# Designing a Minibinder Against a NifU N-Terminal Domain Protein

The target is the NIF system FeS cluster assembly NifU N-terminal domain-containing protein from Thermoplasmata.

Target sequence: MLIHLKIVIFDSLIRLEGEKMSDYNQKLLKHFLNPRNVGVIENPDGFARIENPINGYTTDISLKVEDGHIQDIKFKTYGCTVTIASASALTDLVKGKNLKEIVNNRKYLVTIFELMRGELGDIPEKNWHCLPTSILTLYTAILDYYNRKNDEKKIVQIKKILNDINNYFIAKQKEFET

Starting binder: TALDFFRAIAEDPTLSLRERRHSHDAVMELYRILKAMGAPEESIAEAKRIGEIIARNMERLRRQ

Modelled complex:
């Protein structure tokens, strides 16, 4: 009860004290304050380190695969509030999922975006790039997994998905420049 | 917890100066959030201390 009341009062006070705190909704703050899946998996089945082209923050994703599913996944990032929250939400959403579903259907990229927006709520416009950077890092780690298995069909499919994500970055960045 | 996360960052010797600066900005944001929500004084002090450690490590690195 007291913790819940403090969270409600806190949200109101943040709006009064400055716009920076008022930019963060309760769903996003939940992931920032108590991030899921933080860490590094030793001897991972797939790994990626991606530098966000907009702000230079790096994010690591490491994963373990069993029976074609993401059995475990962890992230490590040195980024801002929204970067941490995005990686927390994404890794939590895909943990336990079937890799074939994630890779074989390009529509799953749209599903991931929609699920992340539901999990994080409204993202400040200046932080738009945090979600696609997290997704780029995930698919790059999955690419590393299939490179290690020498699965050429999956490699080709993932490279198409990575290209789609990069095109989204380019298009979105042009919108803010105009 | 976010405190556990940033404590681990403060202890990581492999971070670049840029990564340390970004992490310092983020932990100072955590500090402000914890203060605003009236978190336990121990948690608020821990966030501030972590920020100071990161700042000292950045200063040490710049002198090299």
């Amino acid at each position: 009860m007291l913790i819940h009341l403090k969270i409600v009062i806190f949200d109101s006070l943040i709006r009064l004290e400055g716009e920076k705190m008022s930019d963060y909704n309760q769903k996003l703050l939940k992931h920032f304050l108590n991030p899921r899946n933080v860490g590094v998996i030793e001897n991972p089945d797939g790994f990626a380190r991606i530098e966000n082209p907009i702000n230079g923050y790096t994010t690591d994703i490491s994963l373990k695969v069993e029976d074609g599913h993401i059995q475990d996944i962890k992230f490590k990032t040195y980024g801002c509030t929204v970067t941490i929250a995005s990686a927390s939400a994404l890794t939590d959403l895909v943990k336990g999922k079937n890799l074939k579903e994630i890779v074989n259907n390009r529509k799953y990229l749209v599903t991931i975006f929609e699920l992340m927006r539901g999990e994080l709520g409204d993202i400040p416009e200046k932080n738009w790039h945090c979600l696609p950077t997290s997704i780029l890092t995930l698919y790059t780690a999955i690419l590393d997994y299939y490179n290690r298995k020498n699965d050429e069909k999956k490699i080709v499919q993932i490279k198409k998905i990575l290209n789609d994500i990069n095109n989204y970055f380019i298009a979105k960045q042009k919108e803010f420049e105009t | 917890t976010a405190l556990d996360f940033f404590r681990a960052i403060a202890e990581d010797p492999t971070l670049s100066l840029r990564e340390r600066r970004h992490s310092h900005d983020a932990v100072m944001e955590l500090y402000r959030i914890l203060k605003a929500m009236g978190a336990p004084e121990e948690s608020i002090a821990e966030a501030k201390r972590i920020g100071e450690i990161i700042a000292r490590n950045m200063e040490r690195l710049r002198r090299q």

Every effect described below rests on how a structure prediction model rates the interface, so structures and outcomes alike are computed, not measured.

## F5Y

Problem: F5 lies in the binder's helix 1. The starting design has no reliable predicted pose, so no contact can be assigned to this phenylalanine. The mutation F5Y keeps the aromatic ring and adds a hydroxyl. Does that help?

Solution: The variant ranks better and becomes the current lead, carrying Y5. In its model, Y5 packs against the target's V38 and I84, and its side chain hydrogen-bonds to the backbone of T77. A likely reason is that tyrosine suits a site that is greasy but also offers a polar partner.

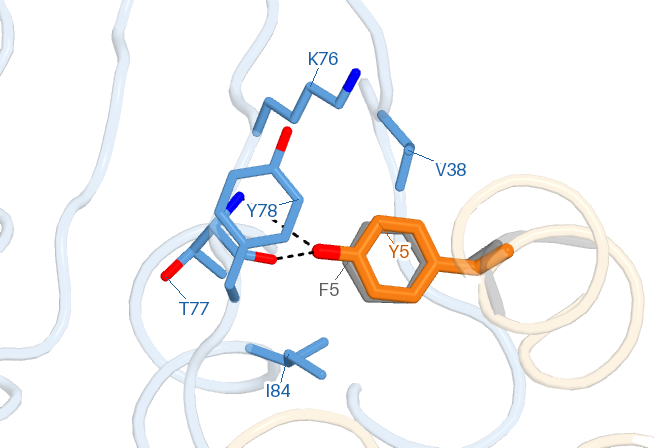
Close-up of F5Y, with the old side chain in gray, the new one in orange and target residues V38, K76, T77, Y78 and I84 in blue. Only one of the repeated predictions is pictured each time, with dashes for its possible hydrogen bonds; the text follows the consensus of the predictions, so the two can differ.

## D25E/A26G

Problem: Two neighbors in helix 2 change together. D25 has no steady contact with the target, while A26 grazes F32, G79 and C80. D25E lengthens an acidic side chain; A26G removes a small one. What happens to the ranking?

Solution: The pair scores above the lead, and both mutations are carried forward. E25 now hydrogen-bonds to the target's Y57, perhaps because the longer acid can reach it. G26 keeps only light contact with F32 and G79. The two changes are not separated, so neither can claim the gain.

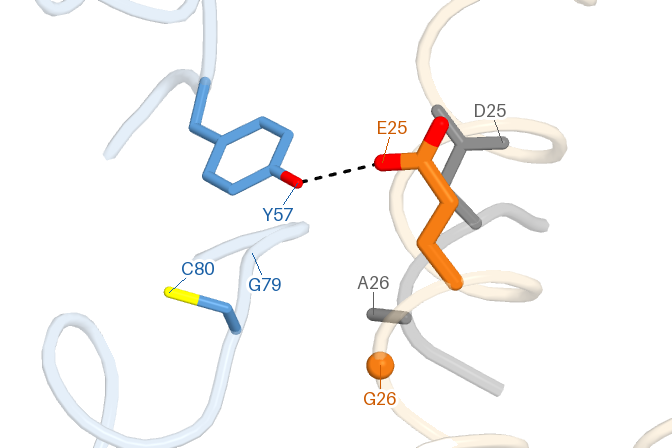
Close-up of D25E and A26G, with target residues Y57, G79 and C80.

## F6E

Problem: F6, next to Y5 in helix 1, packs against the target's F32 and I84. F6E swaps its aromatic ring for a negative charge. Can this site accept one?

Solution: Predicted binding is weaker, and F6 stays. The pose shifts, and E6 retains only a slight touch on I84. A charged side chain probably fits poorly between two hydrophobic target residues.

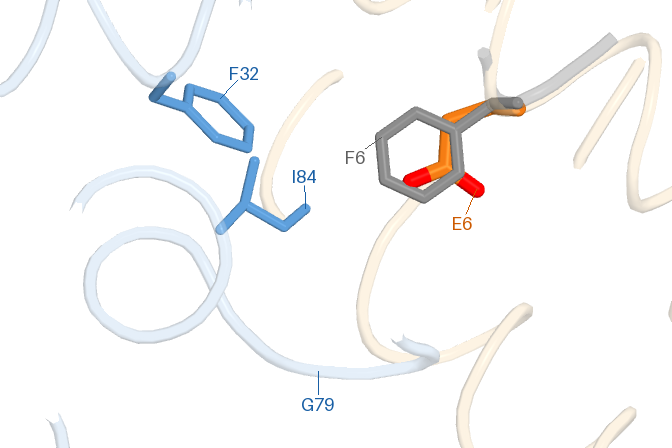
Close-up of F6E, with target residues F32, G79 and I84.

## E19V/L34N

Problem: In helix 2, the binder's E19 packs on the target's Y78, and L34 lightly touches L33. E19V trades charge for a greasy branch, while L34N does the reverse, putting a polar group where a greasy one was. Does the interface survive?

Solution: The pair is predicted to be badly damaging, and the lead is unchanged. Neither new residue has a reliable pose, so there are no new contacts to interpret. Both sites change character at once, and the blame cannot be divided.

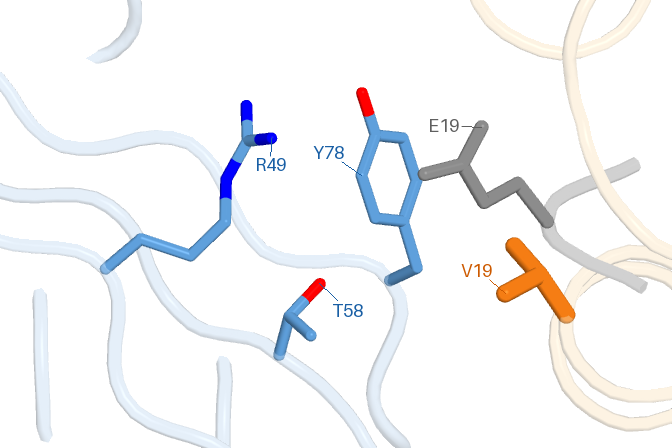
Close-up of E19V, with target residues R49, T58 and Y78.

## H22F/N57Q

Problem: H22, in helix 2, packs on the target's Y57 and Y78. N57, in helix 3, has no steady contact. H22F keeps a ring but drops its polar nitrogens; N57Q lengthens an amide side chain. Is one aromatic as good as another here?

Solution: The variant ranks worse and is set aside. F22 packs on G56 and Y57 but no longer on Y78, while Q57 still finds no steady partner. The lost Y78 contact may contribute, though the paired mutation leaves this open.

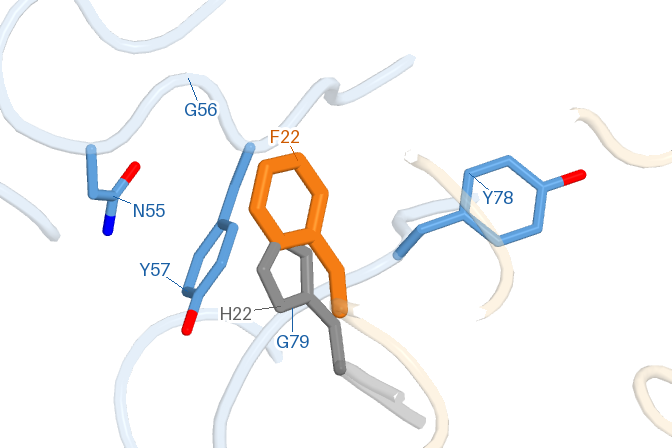
Close-up of H22F, with target residues N55, G56, Y57, Y78 and G79.

## Y5K/D12Q

Problem: Y5 packs on V38 and I84 and hydrogen-bonds to the backbone of T77. D12, in the loop after helix 1, forms a salt bridge with the target's K76. Y5K replaces the ring with a positive charge, and D12Q removes a negative one. How much do these contacts matter?

Solution: Together the mutations bring a large predicted loss, so Y5 and D12 remain. Neither replacement is placed reliably. Lysine lacks tyrosine's ring, and glutamine cannot form a salt bridge; either loss could plausibly hurt.

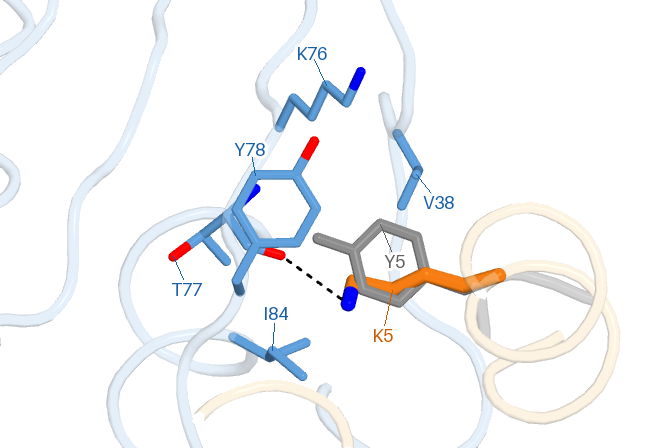
Close-up of Y5K, with target residues V38, K76, T77, Y78 and I84.

## F6W/E25R

Problem: F6 still packs on F32 and I84, and E25 still hydrogen-bonds to Y57. F6W installs a larger aromatic, while E25R reverses a charge. Does extra size or the opposite charge help?

Solution: This variant scores below the lead and is not kept. W6 packs on I84 but loses F32, and R25 only brushes Y57. Tryptophan may be too bulky to keep both of phenylalanine's contacts, but the result belongs to the pair.

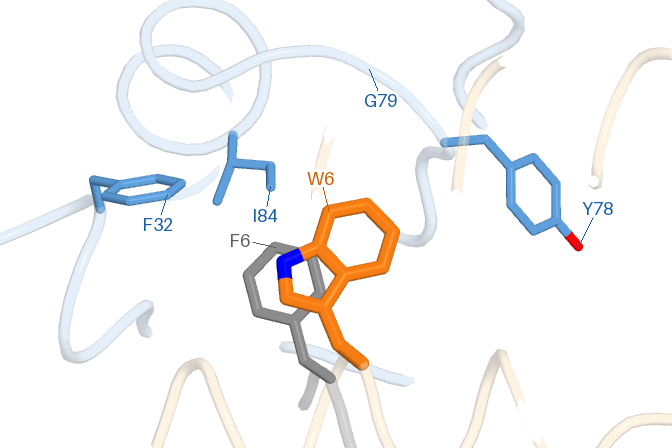
Close-up of F6W, with target residues F32, Y78, G79 and I84.

## T1S/R56H

Problem: T1, at the binder's start, makes light contact with the target's L33, N34 and P35. R56, in helix 3, has no steady contact. T1S trims a methyl group, and R56H swaps a long charged side chain for a smaller ring. Can changes at such quiet positions matter?

Solution: They bring a predicted gain, and S1 and H56 join the lead. Yet S1 touches the same three residues just as lightly, and H56 has no steady partner. The contacts do not explain the improvement.

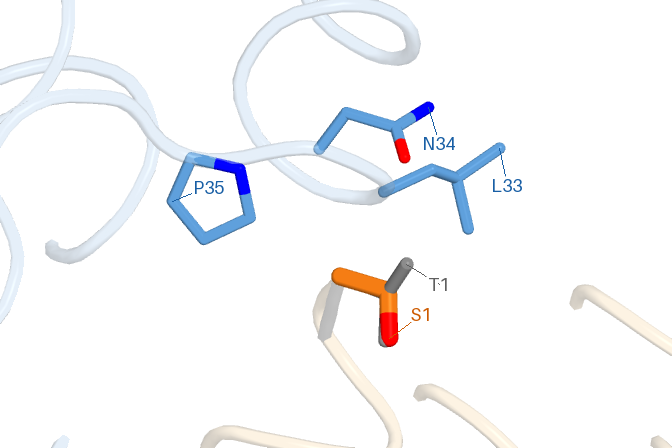
Close-up of T1S, with target residues L33, N34 and P35.

## E29R/M58Y

Problem: The binder's E29, in helix 2, hydrogen-bonds to T81, including its backbone. M58, in helix 3, has no steady contact. E29R reverses the charge, and M58Y brings in an aromatic with a hydroxyl. Is giving up the T81 bonds worthwhile?

Solution: Predicted binding is far stronger, and both mutations are carried forward. The pose shifts. R29 forms a salt bridge with the target's E19, packs on L16 and E19, and hydrogen-bonds to Y57 and the backbone of G79. Y58 packs on V8, and the binder's H24 now reaches I9 and S12. Opposite charges meeting at R29 offer a likely reason, although Y58 and the new pose may share in it.

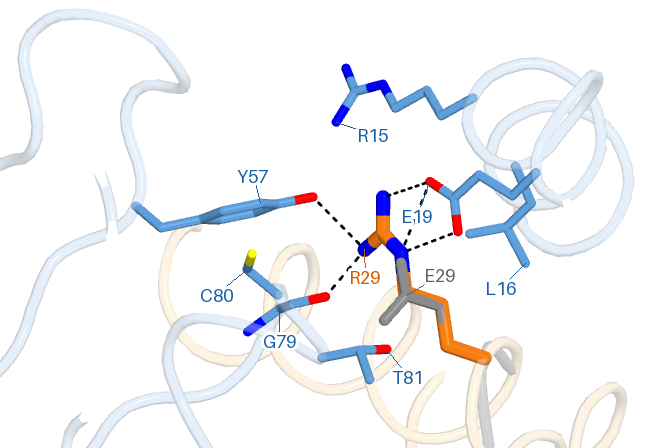
Close-up of E29R, with the old binder laid onto the new pose and target residues R15, L16, E19, Y57, G79, C80 and T81.

## R18H/E59D

Problem: R18, in helix 2, forms a salt bridge with the target's E51 and hydrogen-bonds to the backbone of G56. E59, in helix 3, packs on H4 and V8. R18H gives a shorter, less strongly basic side chain; E59D keeps the charge on a shorter one. Will shorter versions do?

Solution: The variant ranks far worse, and the lead stands. Neither H18 nor D59 makes steady contact with the target. Losing the salt bridge is a plausible cause, but the paired design does not isolate it.

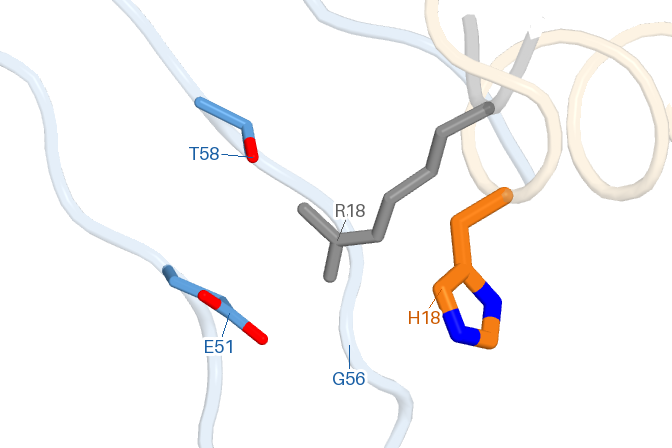
Close-up of R18H, with target residues E51, G56 and T58.

## H24K/E25Q

Problem: H24 packs on V8 and I9 and hydrogen-bonds to S12. In the shifted pose, E25 packs on S12, R15 and Y57, pairs its charge with R15, and hydrogen-bonds to Y57. H24K adds a flexible positive charge, while E25Q neutralizes a negative one. What is the cost?

Solution: The cost is large in the predictions, and both original residues stay. The pose moves, K24 has no steady contact, and Q25 keeps only the Y57 hydrogen bond. Glutamine's missing charge explains the lost salt bridge, but not necessarily the whole drop.

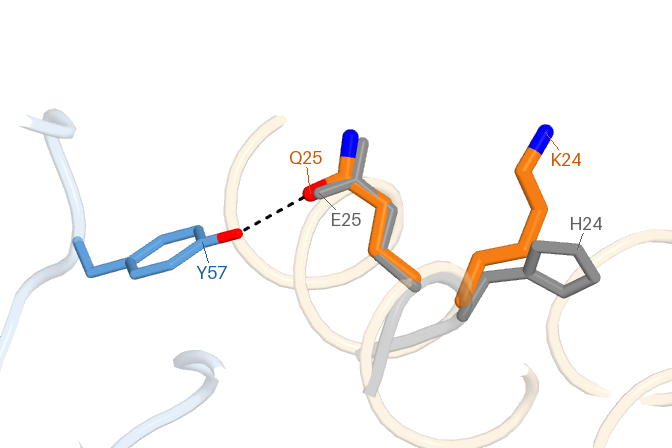
Close-up of H24K and E25Q, with the old binder laid onto the new pose and target residue Y57.

## E25L

Problem: Now E25 changes alone, with the same contacts to S12, R15 and Y57 at stake. E25L replaces the acid with a greasy side chain. Could packing make up for lost polar bonds?

Solution: No: the mutation is predicted to be strongly damaging and is dropped. L25 packs on S12 and L16, but the salt bridge to R15 and the hydrogen bond to Y57 are gone. Leucine can form neither, which probably outweighs its added packing.

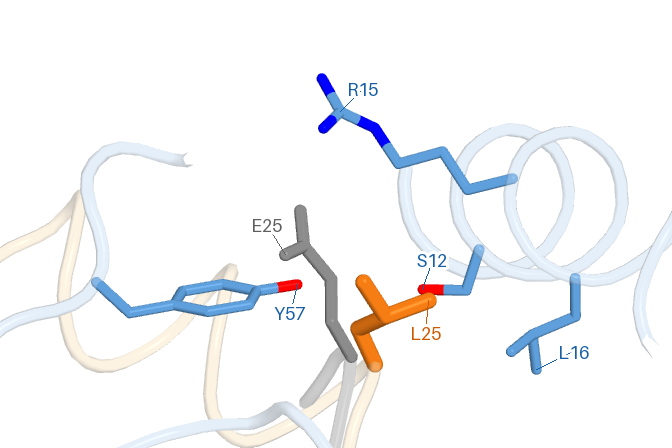
Close-up of E25L, with target residues S12, R15, L16 and Y57.

## R32Q

Problem: R32, in helix 2, packs on the target's L16. R32Q leaves a shorter, uncharged side chain. Is such a modest contact worth keeping?

Solution: The predictions say so, for the variant falls far below the lead. Q32 barely meets L13, and H24 loses V8 and S12. Glutamine's shorter reach may explain the lost L16 packing, but the contacts do not fully account for so large a drop.

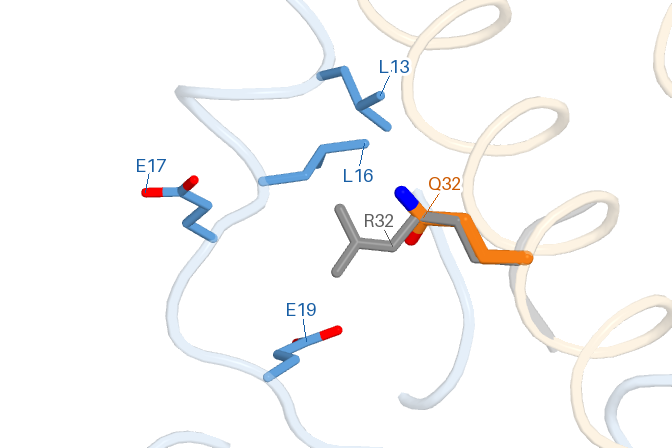
Close-up of R32Q, with target residues L13, L16, E17 and E19.

## H56F/R63Q

Problem: In helix 3 of the current lead, H56 packs on the target's M1, while R63 packs on and hydrogen-bonds to H4. H56F makes the ring greasier; R63Q removes a charge. Does this end of the interface react as sharply?

Solution: The pair is predicted to be tolerated, with almost no change in rank, so the lead is kept. F56 still packs on M1. Q63 only skims M1, but E59 picks up contacts with M1 and H4, which may offset the loss.

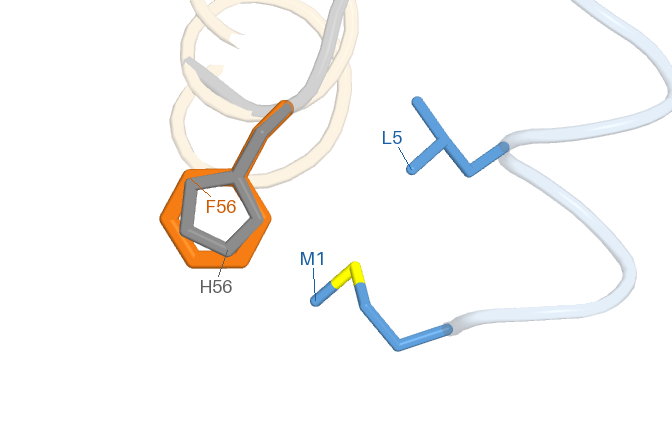
Close-up of H56F, with target residues M1 and L5.

## E59N

Problem: E59 packs on H4 and V8. E59N, made alone, replaces its charge with a shorter amide. How necessary is the glutamate?

Solution: Not very, it seems: the variant ranks level with the lead, which stays as it is. N59 packs on L5 instead, even as H24 loses V8 and I9 and R63 loses its hydrogen bond to H4. The replacement contact may help, but the contacts alone would not predict so small an effect.

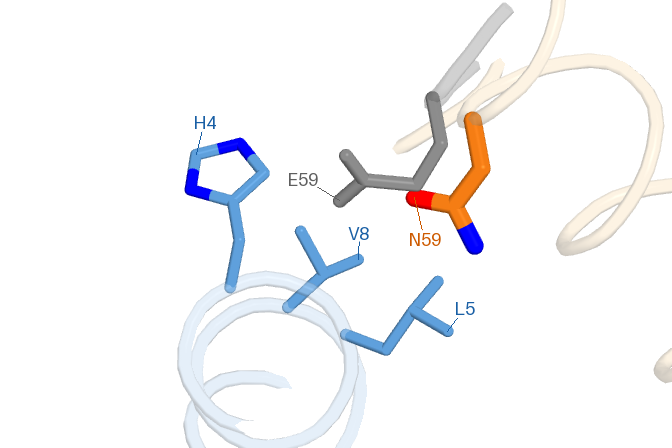
Close-up of E59N, with target residues H4, L5 and V8.

## H22K/R29W

Problem: H22 now packs on Y57. R29 holds the salt bridge with the target's E19, packs on L16 and E19, and hydrogen-bonds to Y57 and the backbone of G79. H22K exchanges a ring for a flexible charge, and R29W does roughly the opposite. Can the interface be rebuilt?

Solution: Predicted binding is far weaker, and neither mutation is kept. Both new side chains lack a reliable pose. Tryptophan cannot replace arginine's charge opposite E19, a likely part of the loss, though H22K may matter too.

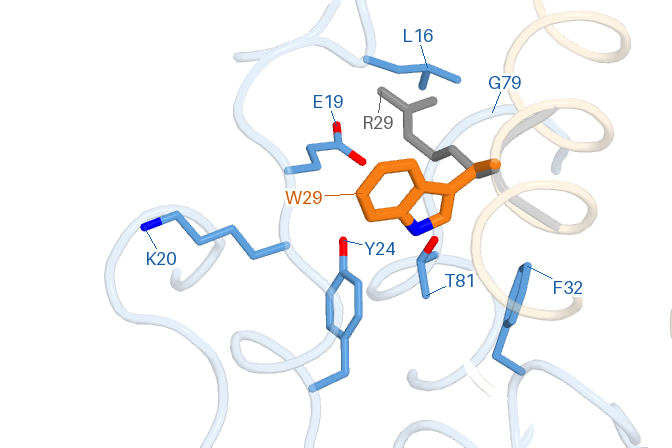
Close-up of R29W, with the variant laid onto the earlier design's pose and target residues L16, E19, K20, Y24, F32, G79 and T81.

## S23A/I33M

Problem: S23 packs on Y78, and I33, also in helix 2, packs on M21, Y24, L29 and F32. S23A removes a hydroxyl; I33M swaps a branched greasy side chain for a flexible one. Both look mild. Are they?

Solution: Not in the predictions, where the variant ranks far worse and is rejected. A23 still packs on Y78. M33 keeps Y24, L29 and F32 and adds T81, but loses M21. These small shifts do not explain the size of the loss.

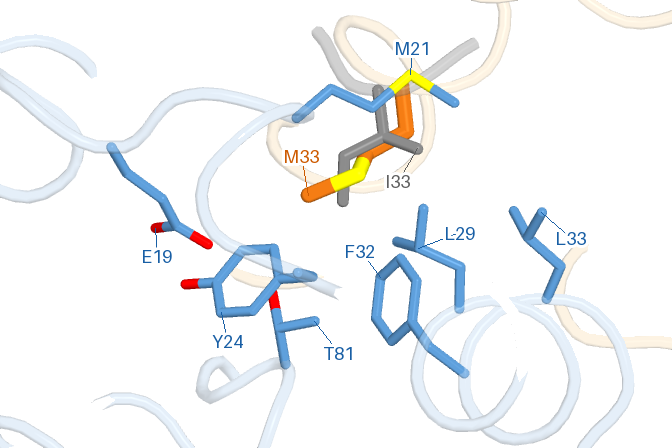
Close-up of I33M, with target residues E19, M21, Y24, L29, F32, L33 and T81.

## M28L/M37T

Problem: M28 brushes S12 and L16 from helix 2, while M37, near that helix's end, packs on L33. M28L substitutes a more compact greasy side chain; M37T gives up much of its greasy surface. Does the exchange pay?

Solution: It is predicted to be advantageous, and L28 and T37 enter the lead. L28 packs on S12 and L13. T37 only grazes M21 and L29, but I33 gains packing on L33. The firmer contact at L28 may help, despite R29 now sitting near the like-charged R15; the pair does not reveal each share.

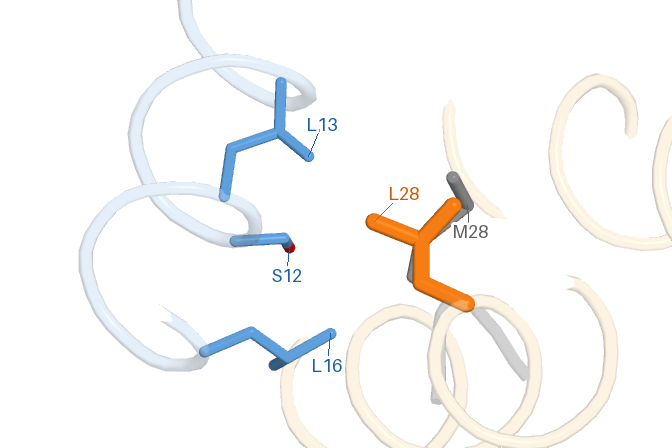
Close-up of M28L, with target residues S12, L13 and L16.

## The final design

The last lead is the best overall, ranking far above the start with a confidently predicted interface. It combines F5Y, D25E, A26G, T1S, R56H, E29R, M58Y, M28L and M37T.

Final binder: SALDYFRAIAEDPTLSLRERRHSHEGVLRLYRILKATGAPEESIAEAKRIGEIIAHNYERLRRQ

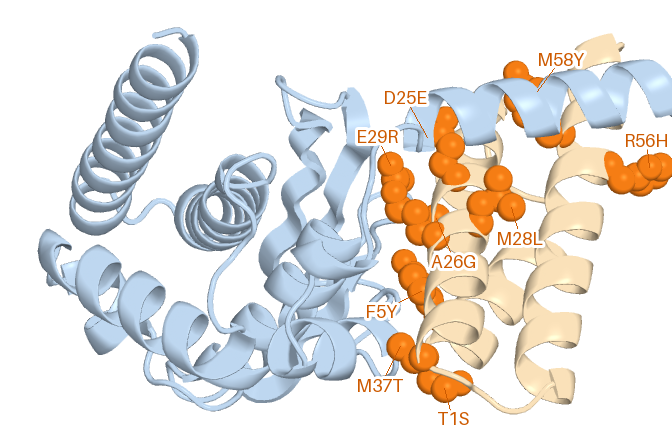
The whole final complex, with the target in pale blue, the binder in pale orange and side chains that differ from the start as orange spheres.

## What this target wants from a binder

The predictions favor a helix 2 that presents charged and polar side chains alongside greasy ones. Position 25 has the clearest demand: keep glutamate, which meets R15 and Y57. Leucine alone is strongly damaging there, and glutamine and arginine appear only in losing pairs. Arginine also looks valuable at 32, where glutamine alone costs much. At 29, arginine suits the target's E19, and at 18 it suits E51, but the evidence for both comes from paired mutations.

In helix 1, position 5 favors tyrosine, which combines packing on V38 with a hydrogen bond to the backbone of T77. Position 6 favors phenylalanine against I84: glutamate alone is worse, and tryptophan is worse in a pair. Keeping D12 opposite K76 is sensible, though its removal was tested only alongside Y5K.

Elsewhere in helix 2, the predictions support histidine at 22 and 24, isoleucine at 33 and leucine at 28, with the same caution about paired changes. Helix 3 is more forgiving. Position 59 accepts asparagine, and the joint change at 56 and 63 is nearly neutral, while tyrosine at 58 belongs to a winning pair and packs on V8.

Above all, avoid trading helix 2's charged contacts for grease, or placing a charge at position 6. Contacts are a useful guide, but several large predicted effects remain unexplained by them.